# Nanobody variants against a fungal COX assembly protein

A glutamine on a helix of the target, a COX assembly mitochondrial protein from Agaricomycetes, formed a meeting point for two loops of the starting nanobody, both of which hydrogen-bonded to it. All structures and outcomes described here were computed rather than measured, and real binding may differ.

Target sequence, possibly one domain of the protein: MEDADLAQITAQPHMDTLSRREEDTLLKTTKAQALKDCDDLVKLFAECATGRTMSVAWACRKQHKDLQTCMYQYTSPENMEKVRAEYVRLRRQPIEP

Starting nanobody: QVQLVETGGGLVQPGGSLRLSCTASGFNFYVSRMHWVRQAPGKGLEWLSSIRPLGGTTSYADSVKGRFTISRDNAKNTLYLQMNSLQPDDTAVYFCARIFGLTPDIGFYYWGQGTQVTVSS

Modelled complex:
């Protein structure tokens, strides 16, 4: 048996909805991709935050907002619905011999 | 509504140069990773280049490295591809794209109508 992530990809016959485990896996994978694409913004936020212990929330709010905006492109309800639909489409591929 | 509009294609002789532009709307361009891809007649999509948010890190496919340069102007919501030393096998429709890929098989592309580049004598 493949691990749980691969099982989610390969084999739920006729289901139109996602299990809780499938939802969690898609979200985790989407966040990982978002962090890769937004990594320059992570670095800019980290650079702003370096040496600030009491004022980071206010002083770096622009960098934090830019990072959140970048991440939200991937994790928004709209994008997650498209991710779910594509996953369901691929899962519907024949699994019969 | 996300829109990407590519311009700047045309007919050019081998060894020539073109600069493609892509005007973006409907999303926060400056915090988005952007890509150029192309599709030659009868072939699949070929990824060419990407540029990360704010115009930081760039990446190129081996087939275009050293000849093509990606850049962006965030104030104009515009992505560019400078193409030098063009060869006949660079003939294709060129698209700018936003790519939300989870795996090689699962992902979404937003791209425009494309712009035709033809390299021939």
């Amino acid at each position: 048996m493949e691990d749980a992530d691969l099982a989610q990809i390969t084999a739920q016959p006729h289901m139109d909805t996602l299990s809780r485990r499938e939802e969690d896996t898609l979200l985790k994978t989407t966040k990982a991709q978002a962090l890769k694409d937004c990594d320059d913004l992570v670095k800019l936020f980290a650079e702003c935050a370096t040496g600030r212990t009491m004022s980071v929330a206010w002083a770096c709010r622009k960098q934090h907002k830019d990072l959140q905006t970048c991440m939200y492109q991937y994790t928004s309800p709209e994008n997650m619905e498209k991710v779910r639909a594509e996953y369901v489409r691929l899962r519907r591929q024949p699994i019969e011999p | 509504q996300v829109q990407l509009v590519e311009t700047g294609g045309g007919l050019v002789q081998p060894g020539g140069s073109l600069r493609l532009s892509c005007t973006a709307s409907g999303f926060n361009f400056y915090v988005s990773r952007m890509h150029w891809v192309r599709q030659a007649p009868g072939k699949g999509l070929e990824w060419l280049s990407s540029i990360r948010p704010l115009g930081g890190t760039t990446s190129y496919a081996d087939s275009v490295k050293g000849r093509f340069t990606i850049s962006r102007d965030n104030a104009k919501n515009t992505l560019y591809l400078q193409m030098n030393s063009l060869q006949p096998d660079d003939t294709a429709v060129y698209f700018c794209a936003r790519i939300f890929g989870l795996t090689p098989d699962i992902g979404f592309y937003y791209w425009g109508q494309g712009t035709q580049v033809t390299v021939s004598s």

Residues are numbered sequentially along each chain, without an antibody numbering scheme. The glutamine, target Gln73, bonded to the binder's Val31 backbone and Ser32 in CDR1, and to Arg98 in CDR3. On one side, binder Arg33 and CDR2 faced the target's acidic Asp37, Asp39 and Asp40 and the adjoining Leu41. On the other, CDR3 reached across target Thr30, Lys82, Val83 and Leu90. Each variant was made by mutating the best nanobody so far, called the template, and was compared with it.

1. L102I, in CDR3, left predicted binding about the same. Leucine had rested against target Thr29, Thr30 and Val83, whereas isoleucine kept only Val83, and binder Ile106 gained contact with target Tyr87. Either aliphatic shape seemed acceptable here, and the starting design remained the template.

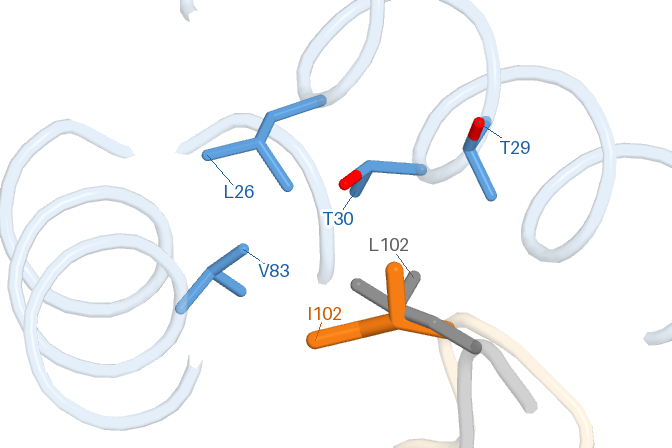
L102I is shown with the old side chain in gray, the new one in orange, and target Leu26, Thr29, Thr30 and Val83 in blue. Only one of the repeated predictions is pictured each time, with dashes for its possible hydrogen bonds; some don't hold up in repeat predictions, and the text doesn't count them.

2. With G101R, in CDR3, predicted binding was stronger. Arginine, like the glycine before it, only grazed target Gln33, so direct contacts did not explain the gain. Replacing glycine may have restrained the loop, or the positive charge may have suited the acidic site. The variant became the template.

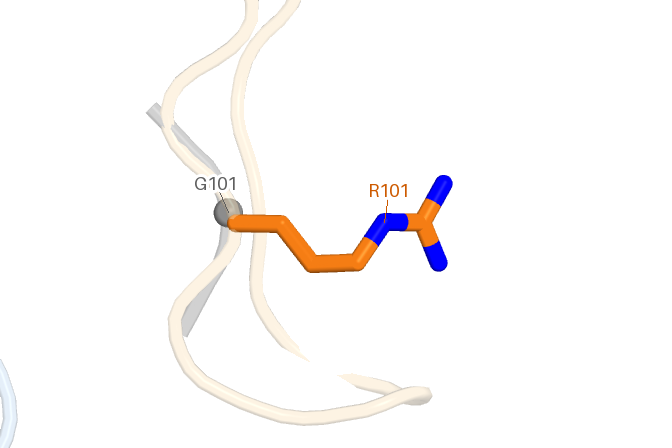
G101R is shown with no target residue close enough to be drawn.

3. P53Q, in CDR2, made little difference to predicted binding. Glutamine exchanged proline's packing against target Leu41 for a hydrogen bond to the Asp37 backbone, along with packing and a backbone hydrogen bond at Asp40. Binder Arg33 gained bonds to the target backbone, but Leu54 and Thr57 lost contacts, and Arg52 came near the like charge of target Lys43. Gains and losses apparently cancelled, and proline was retained.

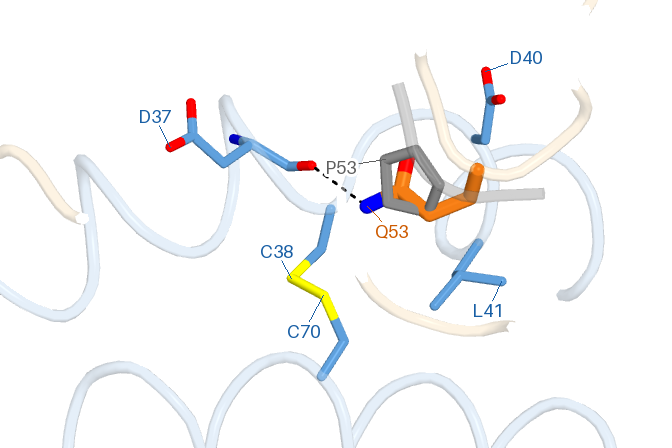
P53Q is shown with target Asp37, Cys38, Asp40, Leu41 and Cys70.

4. The V31Q variant was predicted to bind far more weakly. In CDR1, valine had nestled among target Leu41, Asp66, Thr69 and Cys70 while its backbone bonded to Gln73. The variant could not be placed reliably on the target, so its contacts were unknown. A longer, polar side chain probably fitted this partly hydrophobic hollow poorly, and the template kept valine.

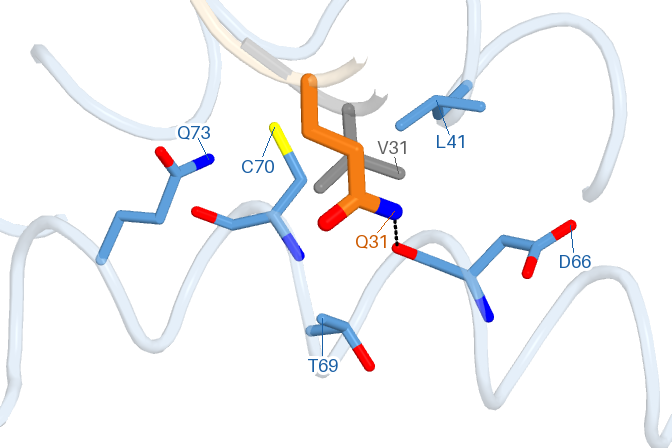
V31Q is shown among target Leu41, Asp66, Thr69, Cys70 and Gln73.

5. I99V, in CDR3, weakened predicted binding. Isoleucine had only brushed target Asp37 and Tyr74, and valine made no lasting contact. Elsewhere, binder Tyr30 lost its hydrogen bond to target Asp66, while Leu102 and Ile106 traded target Thr30 and Leu90 for Tyr74 and Tyr87. These shifts suggested that bulk at position 99 helped to position the loops. The mutation was set aside.

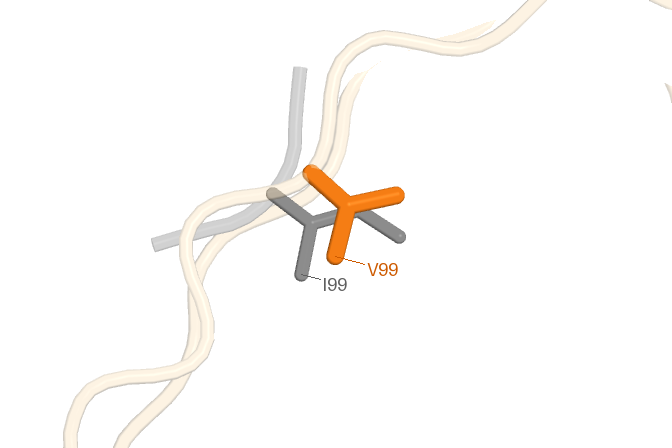
I99V is shown with no target residue near enough to appear.

6. Predicted binding was weaker with Y30A+I106V. Alanine in CDR1 removed the tyrosine's hydrogen bond to target Asp66, whereas valine in CDR3 still lay against target Glu86 and Leu90. The loss of tyrosine was the more visible change, but neither mutation was tested alone, and neither was carried forward.

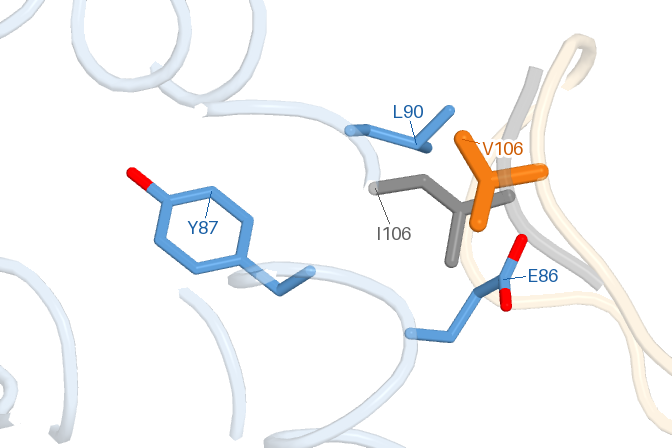
I106V is shown beside target Glu86, Tyr87 and Leu90.

7. S32A+R98G made predicted binding much weaker. Both original residues had hydrogen-bonded to target Gln73, and without their polar groups no dependable model of the complex emerged. This was consistent with Gln73 anchoring CDR1 and CDR3, although glycine might also have loosened the base of CDR3. The two mutations' effects could not be separated, and the template was unchanged.

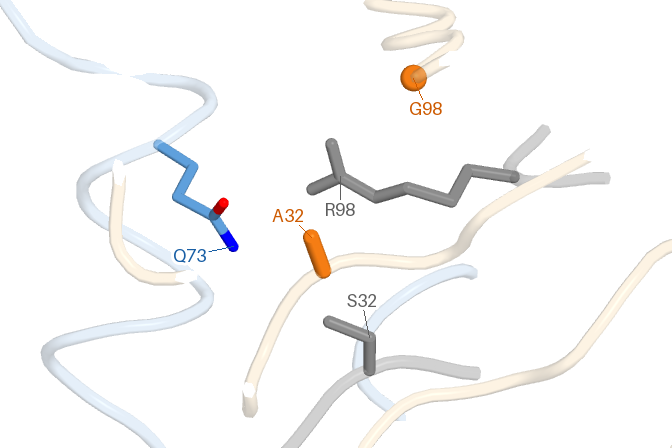
S32A+R98G is shown with target Gln73.

8. The nanobody carrying Y110H was predicted to bind more weakly. Tyrosine, at the end of CDR3, had both leaned on target Lys82 and hydrogen-bonded to it, whereas histidine scarcely reached it. Binder Ile106 and Phe108 also lost their packing with target Leu90 and Val83, respectively. The longer ring and hydroxyl probably helped to seat this edge of the loop, and tyrosine stayed.

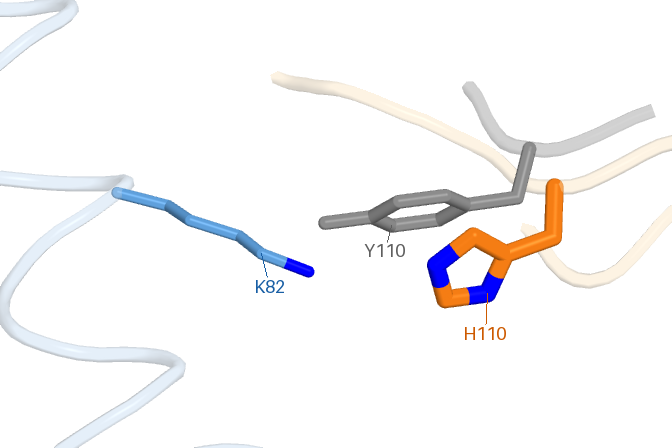
Y110H is shown next to target Lys82.

9. R52S, in CDR2, strengthened predicted binding. Arginine had lain against target Asp39 and Asp40 and formed a salt bridge with Asp39, while serine hydrogen-bonded to Asp40. Binder Arg33 took over the Asp39 salt bridge and bonded to the target Asp37 backbone. The binder's Leu54 backbone also gained a bond to Asp40 as Thr57 lost its own. A small polar residue may have let the loop settle more favorably on the acidic patch. This variant became the template.

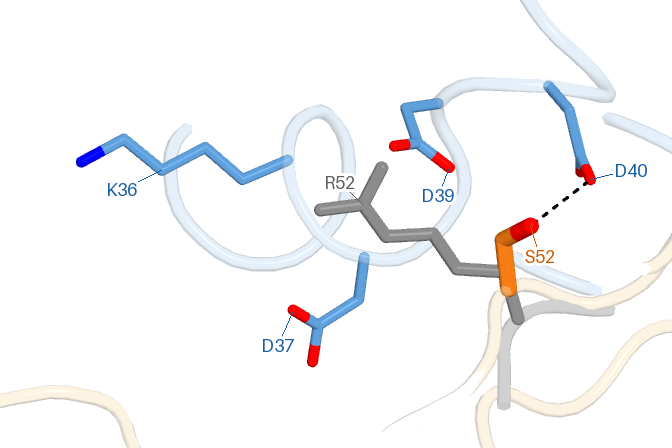
R52S is shown with target Lys36, Asp37, Asp39 and Asp40.

10. With P53M, predicted binding was far weaker. Proline had sat against target Leu41, and the methionine variant gave no trustworthy bound arrangement. Hydrophobic character alone was evidently insufficient, perhaps because proline's compact ring also shaped CDR2. The template kept Pro53.

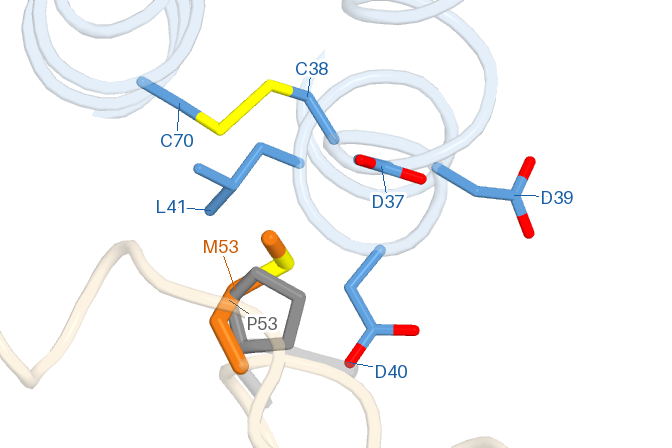
P53M is shown with target Asp37 through Leu41 and Cys70.

11. The P53K variant was predicted to bind much more weakly. Despite the nearby target aspartates, lysine did not make up for proline's contact with Leu41, and the nanobody's position was too uncertain to interpret. Size was not a complete explanation, since glutamine had been tolerated, possibly through its hydrogen bonds or because that template still carried Arg52. The mutation was not adopted.

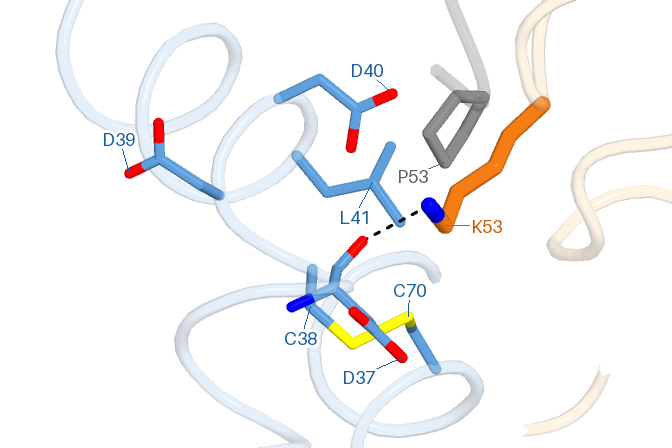
P53K is shown with target Asp37 through Leu41 and Cys70.

12. L54Y+F100V gave weaker predicted binding. In CDR2, tyrosine kept leucine's backbone bond to target Asp40 and its packing with Leu41 and Leu44, lost the packing at Asp40, and added a hydrogen bond to Asp66. In CDR3, valine retained phenylalanine's contact with target Tyr74 but not with Gln73. Among other shifts, binder Ile106 left target Leu90. Losing the aromatic cover over Gln73 may have mattered, but either mutation could have been responsible, and both were dropped.

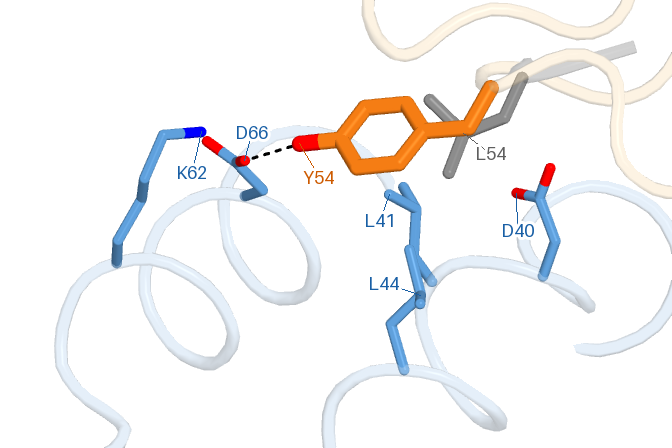
L54Y is shown with target Asp40, Leu41, Leu44, Lys62 and Asp66.

13. Predicted binding was essentially unchanged by L54H+I99R. Histidine reproduced leucine's contacts with target Asp40, Leu41 and Leu44, and arginine, like isoleucine, only skimmed target Asp37 and Tyr74. Both positions appeared to accept a sizeable polar residue, although opposing effects could not be excluded. The template stayed as it was.

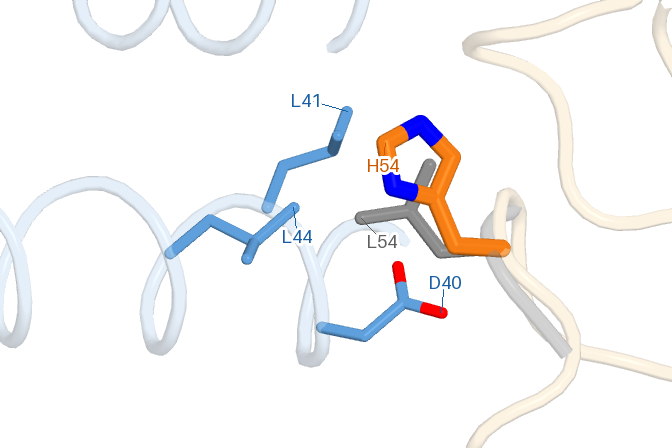
L54H is shown against target Asp40, Leu41 and Leu44.

14. The L54K+L102I variant was predicted to bind more tightly. Lysine preserved the backbone bond to target Asp40 and the packing with Asp40, Leu41 and Leu44, and it added a salt bridge to Asp66, which lost its hydrogen bond to binder Tyr30. Ile102 touched target Thr30 and Val83 as leucine had. Because L102I alone had been neutral, albeit in an earlier template, lysine was the likelier source of the gain, its hydrocarbon stem standing in for leucine while its tip reached a carboxylate. Both mutations entered the template.

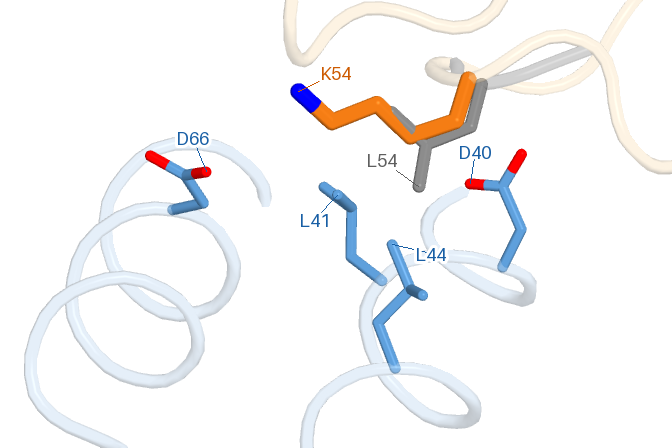
L54K is shown with target Asp40, Leu41, Leu44 and Asp66.

15. N28T, in CDR1, had no appreciable effect on predicted binding. Threonine met target Thr69 as asparagine had, and binder Tyr30 regained its hydrogen bond to target Asp66 and packed against it. Either small polar residue seemed adequate, and Asn28 was kept.

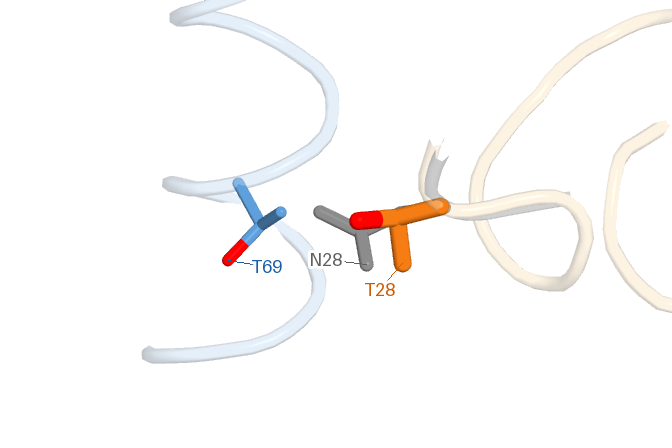
N28T is shown beside target Thr69.

16. With D105I+F108Y, both in CDR3, the nanobody was predicted to bind more weakly. Isoleucine packed against target Leu90, which aspartate had hardly reached. Tyrosine kept phenylalanine's contact with target Lys82 but gave up Val83 for packing and a hydrogen bond at Asn79. The hydroxyl may have drawn the ring from a better hydrophobic seat, or Asp105 may have supported the loop. Neither mutation was retained.

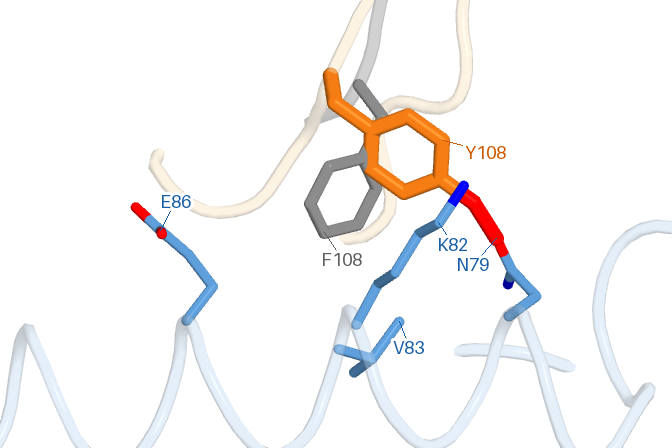
F108Y is shown with target Asn79, Lys82, Val83 and Glu86.

17. S32K greatly weakened predicted binding. Lysine hydrogen-bonded to target Gln73, as serine had, and also packed against it, but binder Arg98 lost its bond to that glutamine. The long, positive side chain probably crowded or repelled the arginine, and contacts gained by binder Tyr30 and Ile102 did not compensate. The template kept serine.

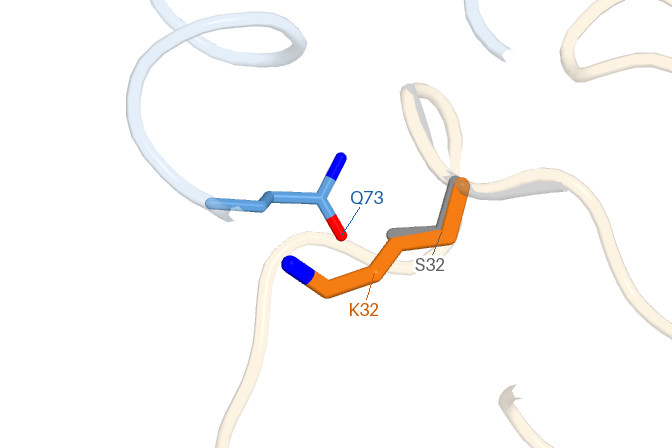
S32K is shown with target Gln73.

The best design overall was variant 14, which carried R52S+L54K+G101R+L102I and was predicted to bind far more tightly than the starting nanobody, with a confidently modelled interface.

Final nanobody: QVQLVETGGGLVQPGGSLRLSCTASGFNFYVSRMHWVRQAPGKGLEWLSSISPKGGTTSYADSVKGRFTISRDNAKNTLYLQMNSLQPDDTAVYFCARIFRITPDIGFYYWGQGTQVTVSS

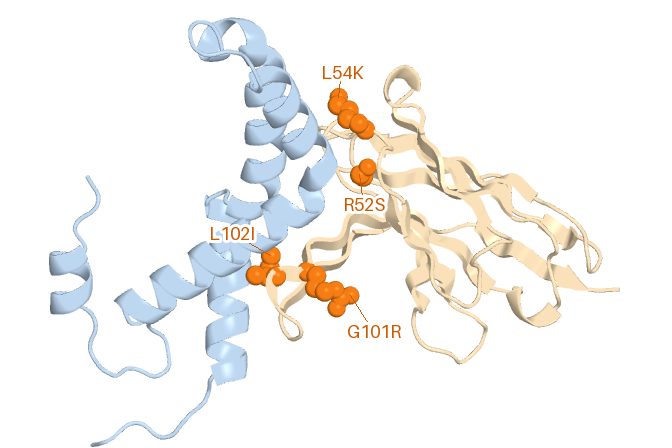
The final complex is shown with the target in pale blue, the binder in pale orange, and the side chains that differ from the start as orange spheres.

At the center of the site, the predictions favored a binder that surrounded target Gln73 with a small hydrogen-bonding Ser32, with Arg98 and with an aromatic Phe100, while a compact Val31 filled the hollow beside target Leu41 and Cys70. At the acidic patch, they favored binder Arg33 for target Asp37 and Asp39, a small polar Ser52 and the CDR2 backbone for Asp40, Pro53 for Leu41, and Lys54 to cross Leu41 and Leu44 and reach Asp66. In CDR3, they preferred arginine to glycine at 101, with an aliphatic residue at 102, Ile106 and Phe108 covering the target surface from Val83 to Leu90, and Tyr110 bonding to target Lys82.

The changes to avoid, by the same predictions, were a long polar residue at binder position 31, lysine at 32, methionine or lysine at 53, shorter side chains at 99 or 110, and joint removal of the side chains bonded to target Gln73. Positive charge suited this acidic target only in certain places, and new contacts were of little predicted value when they displaced existing ones around Gln73.